The starting design was an 87-residue helical minibinder set against a DNA-binding HxlR family transcriptional regulator from Alphaproteobacteria. All structures and binding changes described here were computed, not measured at the bench.

Target: MRNEEWLTSPCPIRSVLTRFGDSWSFLLLMTLGQEERMRFNALRRAVPEISQKMLAQTLRILACDGYVERTVVPVIPPQVEYSLTPLGHSLLVPLTNLANWAEKHRQQIVTSRQEQNAA

Starting design: SDEFFRFLRKNLSPETYSKVMAIFEDTVDDLDEYIAEQDERLSEEEIERELMRRFLRKLEDFFDENRDEFSEEFLRELREFIRELMQ

Computed backbone of the complex, before any changes:
Amino acid sequence: MRNEEWLTSPCPIRSVLTRFGDSWSFLLLMTLGQEERMRFNALRRAVPEISQKMLAQTLRILACDGYVERTVVPVIPPQVEYSLTPLGHSLLVPLTNLANWAEKHRQQIVTSRQEQNAA
Amino acid sequence: SDEFFRFLRKNLSPETYSKVMAIFEDTVDDLDEYIAEQDERLSEEEIERELMRRFLRKLEDFFDENRDEFSEEFLRELREFIRELMQ
């Protein structure tokens, strides 16, 4: 039926699953999946609702989780580029499946919500 | 340009150049905190300038701490490069 271990205690699987529900992490991972490498302000332009503070914090979390790599380009002035690690690329598969499911069912969910609010 | 890094590659052993690149990467970790702390939006130029300033400071410390491993000619050229870049 279900694995009681990950349902009933703090466990690494729950921390991994948090990235699925974090809208900034989701958007940044999907954005980086479309481009090989992006600089900080290119990411800010691609996700214009994100604040500079939140972008920096989210990129740090994704790097700590091993999904995002920061690469320094050895030029003057120096440049920092962000990209997905192999682990980050592998995470895109389940993320894309979830996004496709959400898009397929979006209208049904919106309609259900409207009916509950109208009652 | 990459003129500064070409200078380093030409004059440093592969092992020492790797240490310099590790310093560069460590500087990026420091930069993330700086960016998160700023209330104002930073331009790309401002981010690059701050990264350069932090890198060059750490680089000066590294070469000063290890000055006996390098020729005076190299250290003189290095200091001139850094002075020009800091302006």

The binder gathered F4, F5, M21, F24, L51, M52 and L85 around the target's hydrophobic loop, P74 to P78. Its second helix crossed the target's strands, with D29 and D32 salt-bridged to target R70. The following loop and the start of helix 3 met the target's helices around F40, R44 and Q52. This design was the first baseline.

L42A, in the binder loop after helix 2, was predicted to impair binding. The leucine had rested on target Q52 while its backbone hydrogen-bonded to target N41, R44 and Q52. The mutant could not be placed reliably, so a role for the larger side chain in steadying this loop is only an inference.

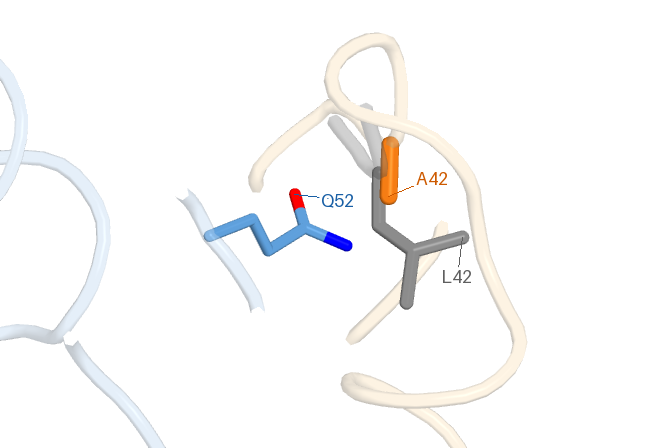
L42A beside target Q52, with the old side chain gray, the new one orange and the target blue. Here and below, any dashes link polar atoms that lie close in one sampled model; some don't hold up in repeat predictions, and the text doesn't count them.

With V28T, in helix 2, the modelled interface improved greatly, and this became the baseline. Threonine kept valine's contacts with target V72 and V80 but left R70, which also lost its bridge to binder D29. Binder L31 reached target V80, and binder E48 and L51 reached target Q79. A small, partly polar residue may suit this border between valines and an arginine.

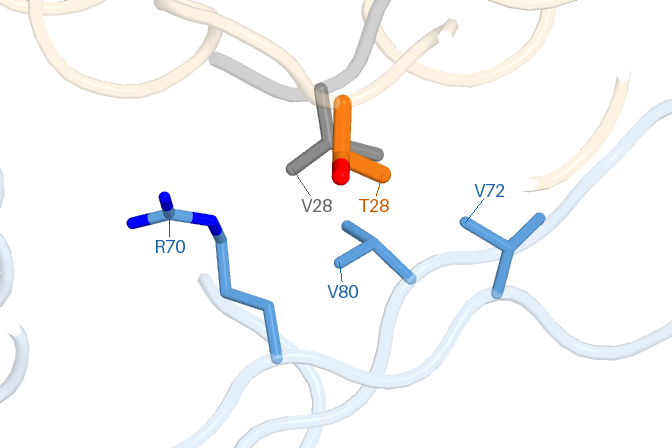
V28T with target R70, V72 and V80.

D32I, a turn further along, was computed to be strongly unfavorable. Aspartate had touched target R60, salt-bridged to R70 and hydrogen-bonded to Y82. Isoleucine lay against target F40 and A56 instead, which in this background apparently did not repay the lost polar bonds.

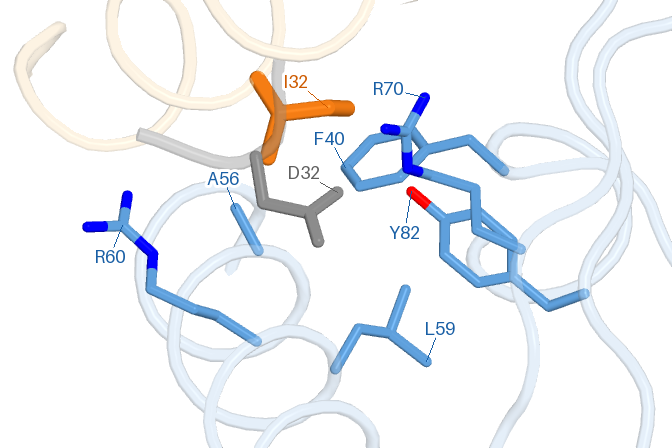
D32I among target F40, A56, R60, R70 and Y82.

E33Q+A36L, also in helix 2, was predicted to be highly deleterious. Binder E33 had only grazed target R60, and A36 had been marginally in touch with target K53, A56 and Q57. No dependable arrangement emerged for the mutant, and those faint contacts did not explain the loss.

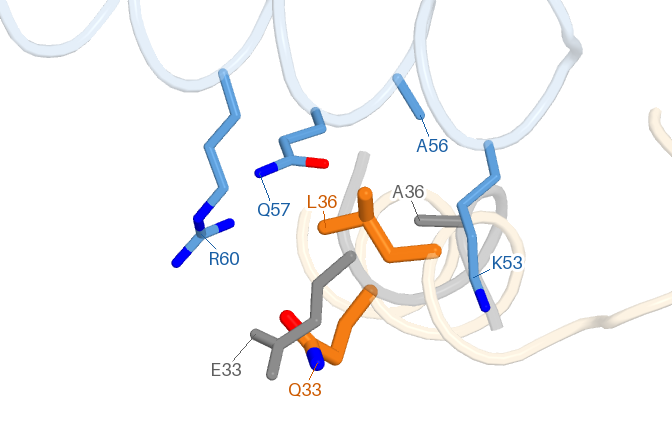
E33Q+A36L near target K53, A56, Q57 and R60.

The modelled interface deteriorated with I35V, late in helix 2. Valine retained the contacts with target F40, Q52 and A56, including the backbone hydrogen bond to Q52, although helix 3 lost its packing on target Q79. Being one carbon smaller, it may have filled the site less well.

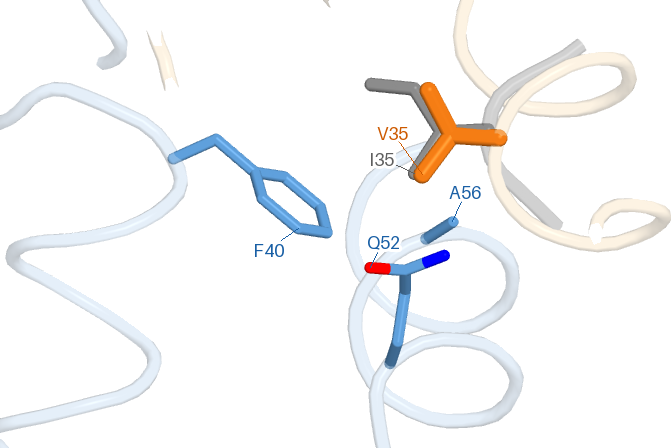
I35V against target F40, Q52 and A56.

I35L+R41D was predicted to improve binding, and both swaps joined the baseline. Leucine stayed on target F40 and Q52, giving up A56 and the backbone hydrogen bond. In the binder loop, R41 had sat against the likewise positive target R44, whereas aspartate hydrogen-bonded to the backbone of target Q52. Relief of charge repulsion is plausible, but neither swap was tested alone.

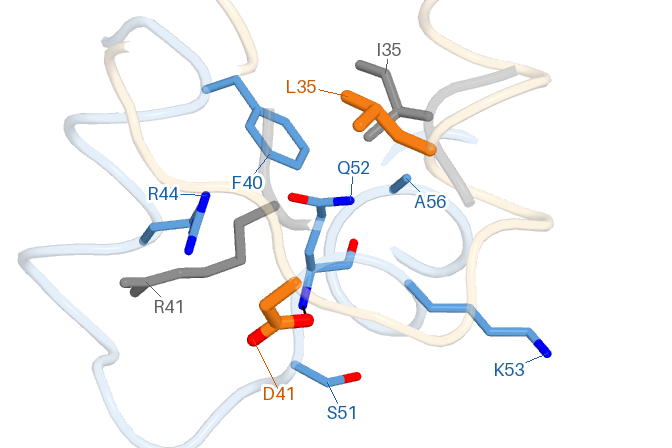
I35L+R41D with target F40, R44, Q52 and A56.

L51Y, in helix 3, was computed to be unfavorable. The side chain traded target P77 for P78, while binder T27 and T28 lost their hold on that proline. In these surroundings, the larger ring may have displaced its neighbors.

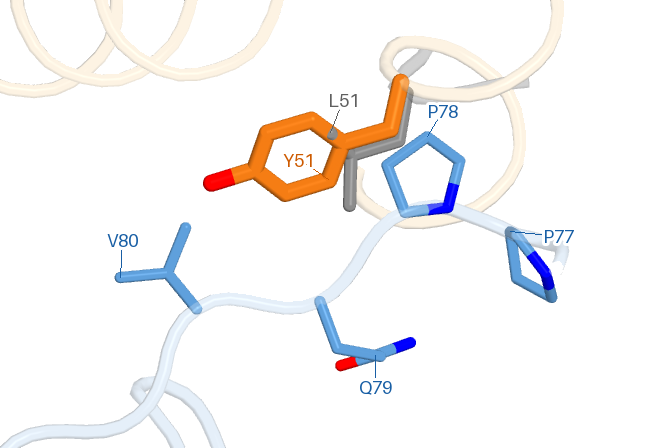
L51Y beside target P77, P78, Q79 and V80.

E44L, early in helix 3, was predicted to impair binding severely. Leucine still touched target N41 but could not replace glutamate's salt bridge to target R45, and binder L51 slipped off target P77. This basic patch probably favors an acidic partner.

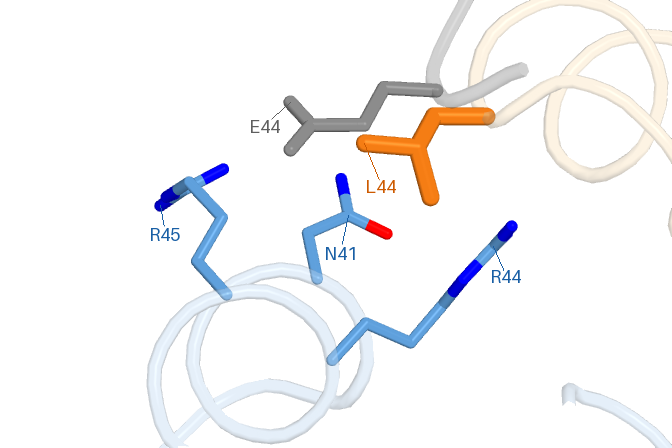
E44L facing target N41, R44 and R45.

The loop swap D39E was predicted to be neutral and was not kept. Both acids formed a salt bridge with target K53, and glutamate's added packing on that lysine brought no evident gain.

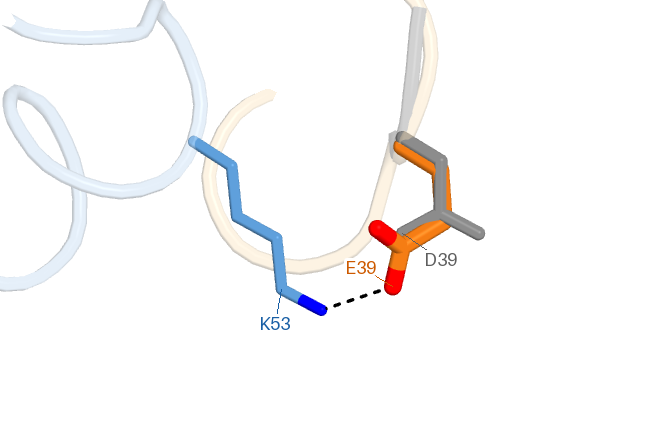
D39E next to target K53.

With E48G, in helix 3, the modelled interface deteriorated sharply. Glutamate had hydrogen-bonded to target Q79, while glycine made no lasting contact. Glycine's flexible backbone may also have weakened the helix.

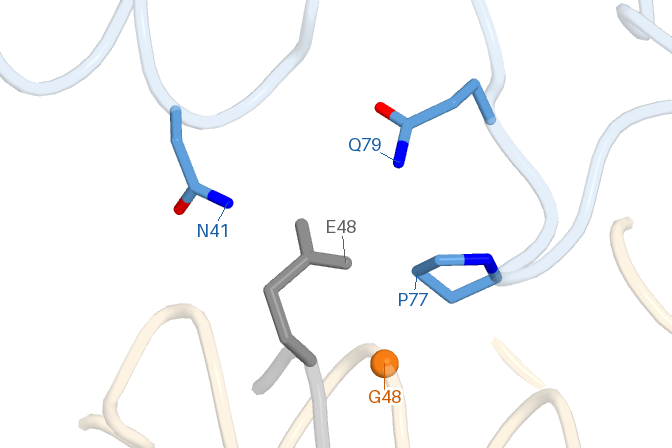
E48G near target N41, P77 and Q79.

T28Y was computed to be very unfavorable. In this baseline, threonine hydrogen-bonded to target R70 through both side chain and backbone, and nestled against target P78 and V80. Tyrosine lay on target R70 and V80 and bonded to Y82 instead, and binder E48 lost its bond to target Q79. The ring was probably too bulky to preserve the fit.

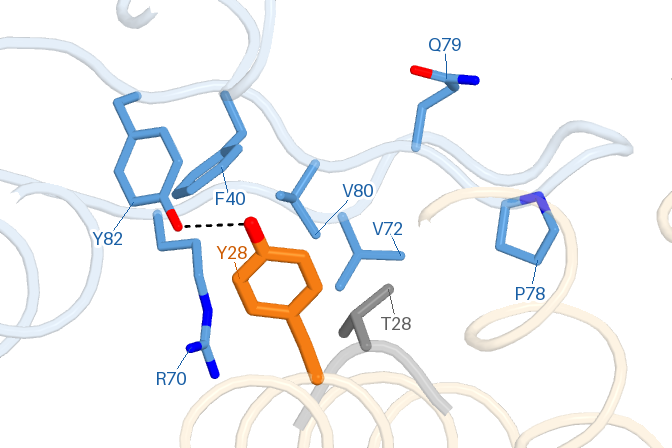
T28Y among target R70, P78, V80 and Y82.

E25L+T27I+D32L+L42W was predicted to be deleterious. Binder L25 added contact with target R70, but I27 let go of target P78, and L32 exchanged the R70 salt bridge for target F40, A56 and R60. Binder W42 kept the loop's backbone bonds without leaning on target Q52. Since binder T28 also lost its bonds to target R70, leaving that arginine short of polar partners may have been the cost.

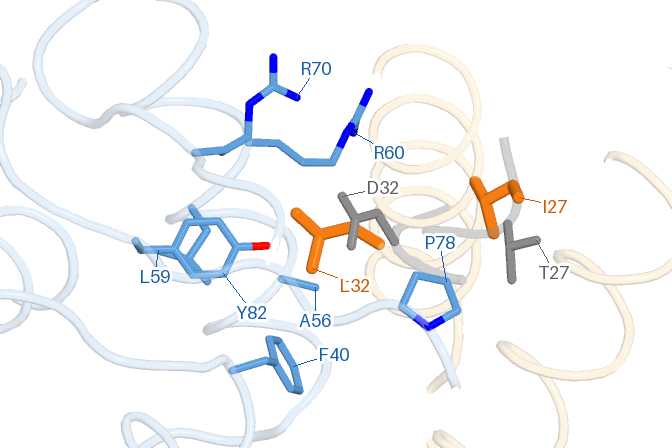
D32L and T27I with target F40, A56, R60, R70 and P78.

F24L+D32I+L51Y+F81Q was predicted to be beneficial and became the baseline. In helix 2, L24 touched target V72, P74 and P78, where phenylalanine had touched I76 and P78. Binder I32 settled on target F40 and R60, while binder E25 took up a salt bridge with target R70. Binder Y51 spread across target P78, Q79 and V80, and position 81, in helix 4, made no stable contact before or after.

D32I and L51Y had each been computed to be unfavorable alone, on earlier baselines. Perhaps the smaller L24 made room for the tyrosine and E25 compensated for the missing aspartate, but no single swap can take the credit.

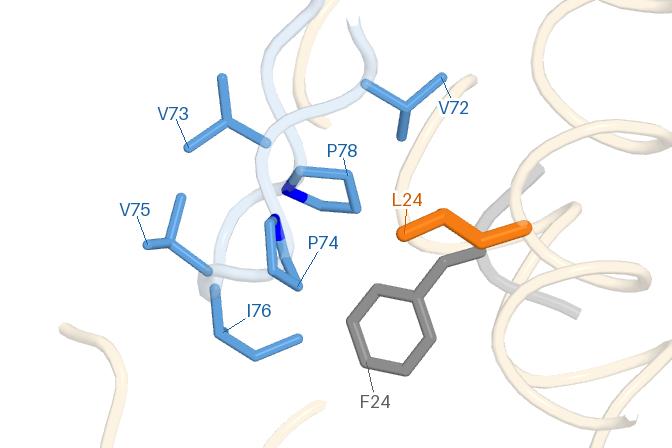
F24L against target V72, P74, I76 and P78.

The modelled interface deteriorated with F4M+A36W+E44Y+L85M. Both methionines, in helices 1 and 4, preserved contact with target I76. Tryptophan reached target K53 but lost alanine's contact with target A56 and its backbone bond to Q57. Tyrosine lay along target N41, R44 and R45 without the salt bridge, a loss shared with E44L and a likely contributor.

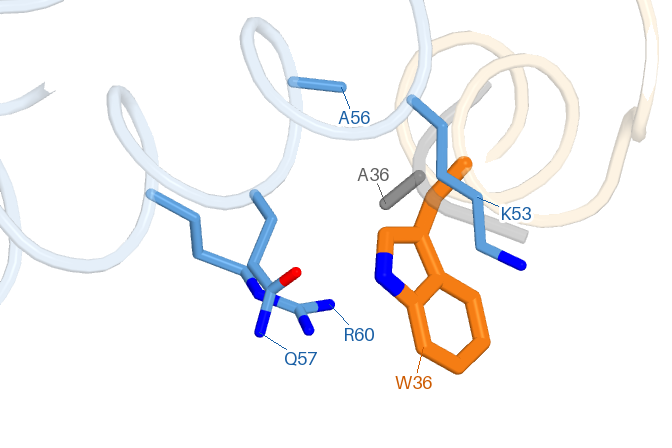
A36W beside target K53, A56, Q57 and R60.

E37T, at the end of helix 2, was predicted to leave binding essentially unchanged and was not retained. Either side chain merely brushed target K53, consistent with a peripheral position.

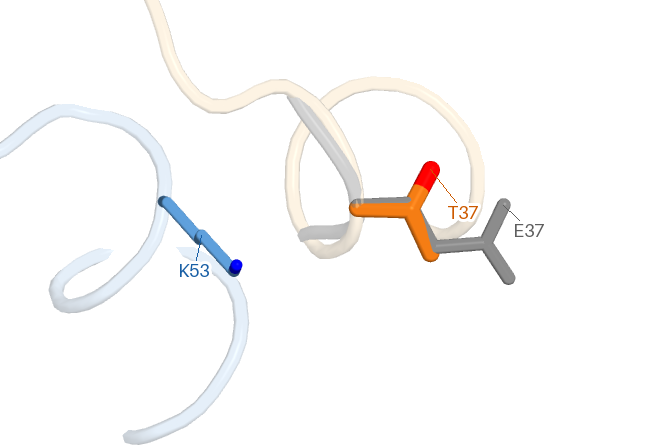
E37T near target K53.

D29A+L35I+L42P+M52L was computed to be strongly unfavorable. Alanine removed a salt bridge to target R70, isoleucine kept target F40 and Q52, and binder L52 lost methionine's contact with target P77. Proline, which lacks an amide hydrogen and restricts the backbone, lost the loop's hydrogen bonds to target R44 and Q52. These losses presumably outweighed a new bridge from binder D41 to target R44.

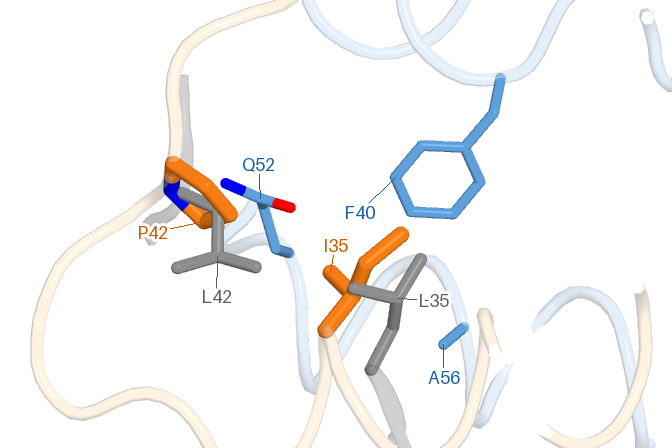
L35I and L42P with target F40, Q52 and A56.

F5M+L24I+I32M+Y51K was predicted to impair binding greatly. In helix 1, M5 kept target P74, V75 and I76, but binder I24 lost target P74, and M32 traded target R60 for A56. Lysine hydrogen-bonded to target Q79 and the P78 backbone, yet lacked tyrosine's reach to V80. Poorer hydrophobic coverage may explain the result, though the swaps were not separated.

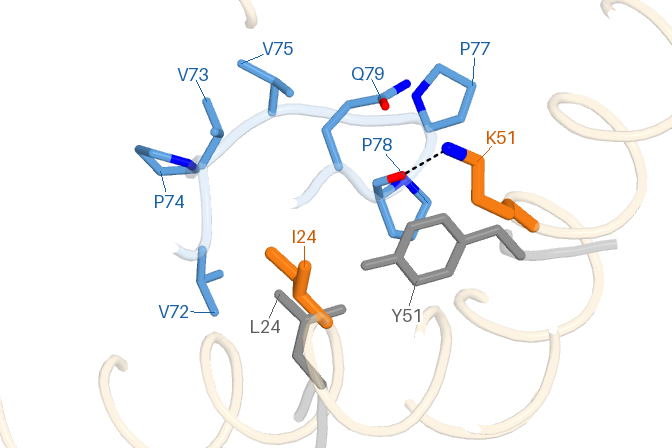
L24I and Y51K among target V72, P74, P78 and Q79.

The best design overall carried F24L+V28T+D32I+I35L+R41D+L51Y+F81Q. Its interface was modelled with confidence, and it was predicted to bind far better than the start.

Final design: SDEFFRFLRKNLSPETYSKVMAILEDTTDDLIEYLAEQDEDLSEEEIEREYMRRFLRKLEDFFDENRDEFSEEFLRELREQIRELMQ

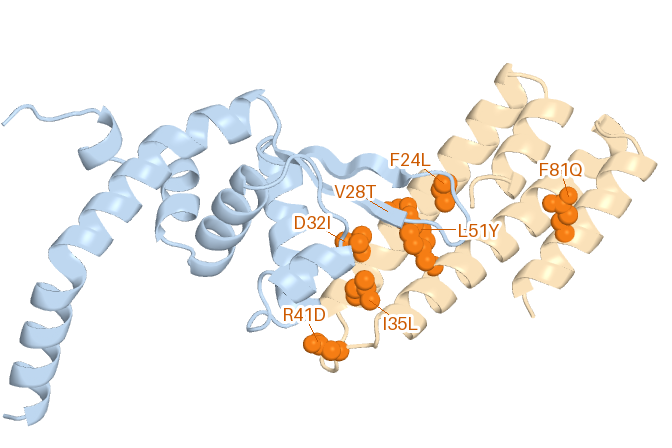
The whole final complex, with the target pale blue, the binder pale orange and side chains that differ from the start as orange spheres.

For this target, the predictions favor a hydrophobic cradle around its P74 to P78 loop, supplied by binder positions 4, 5, 21, 24, 51, 52 and 85. They also favor aliphatic side chains over target F40, with something larger than valine at binder position 35, and a small threonine at 28 against the target's strands. Isoleucine at 32 and tyrosine at 51 were favored only together and alongside L24 and Q81, so they are best treated as part of a set.

Around that core, the predictions favor acidic binder residues: 25 and 29 for target R70, 39 for target K53, 44 for target R45 and 48 for target Q79. The preferred binder loop has aspartate at 41 and leucine at 42, whose backbone bonds to target R44 and Q52. The predictions argue against bulk at binder position 28, glycine at 48, alanine or proline at 42, and trading a salt bridge for hydrophobic contact when nothing else takes over the charged partner.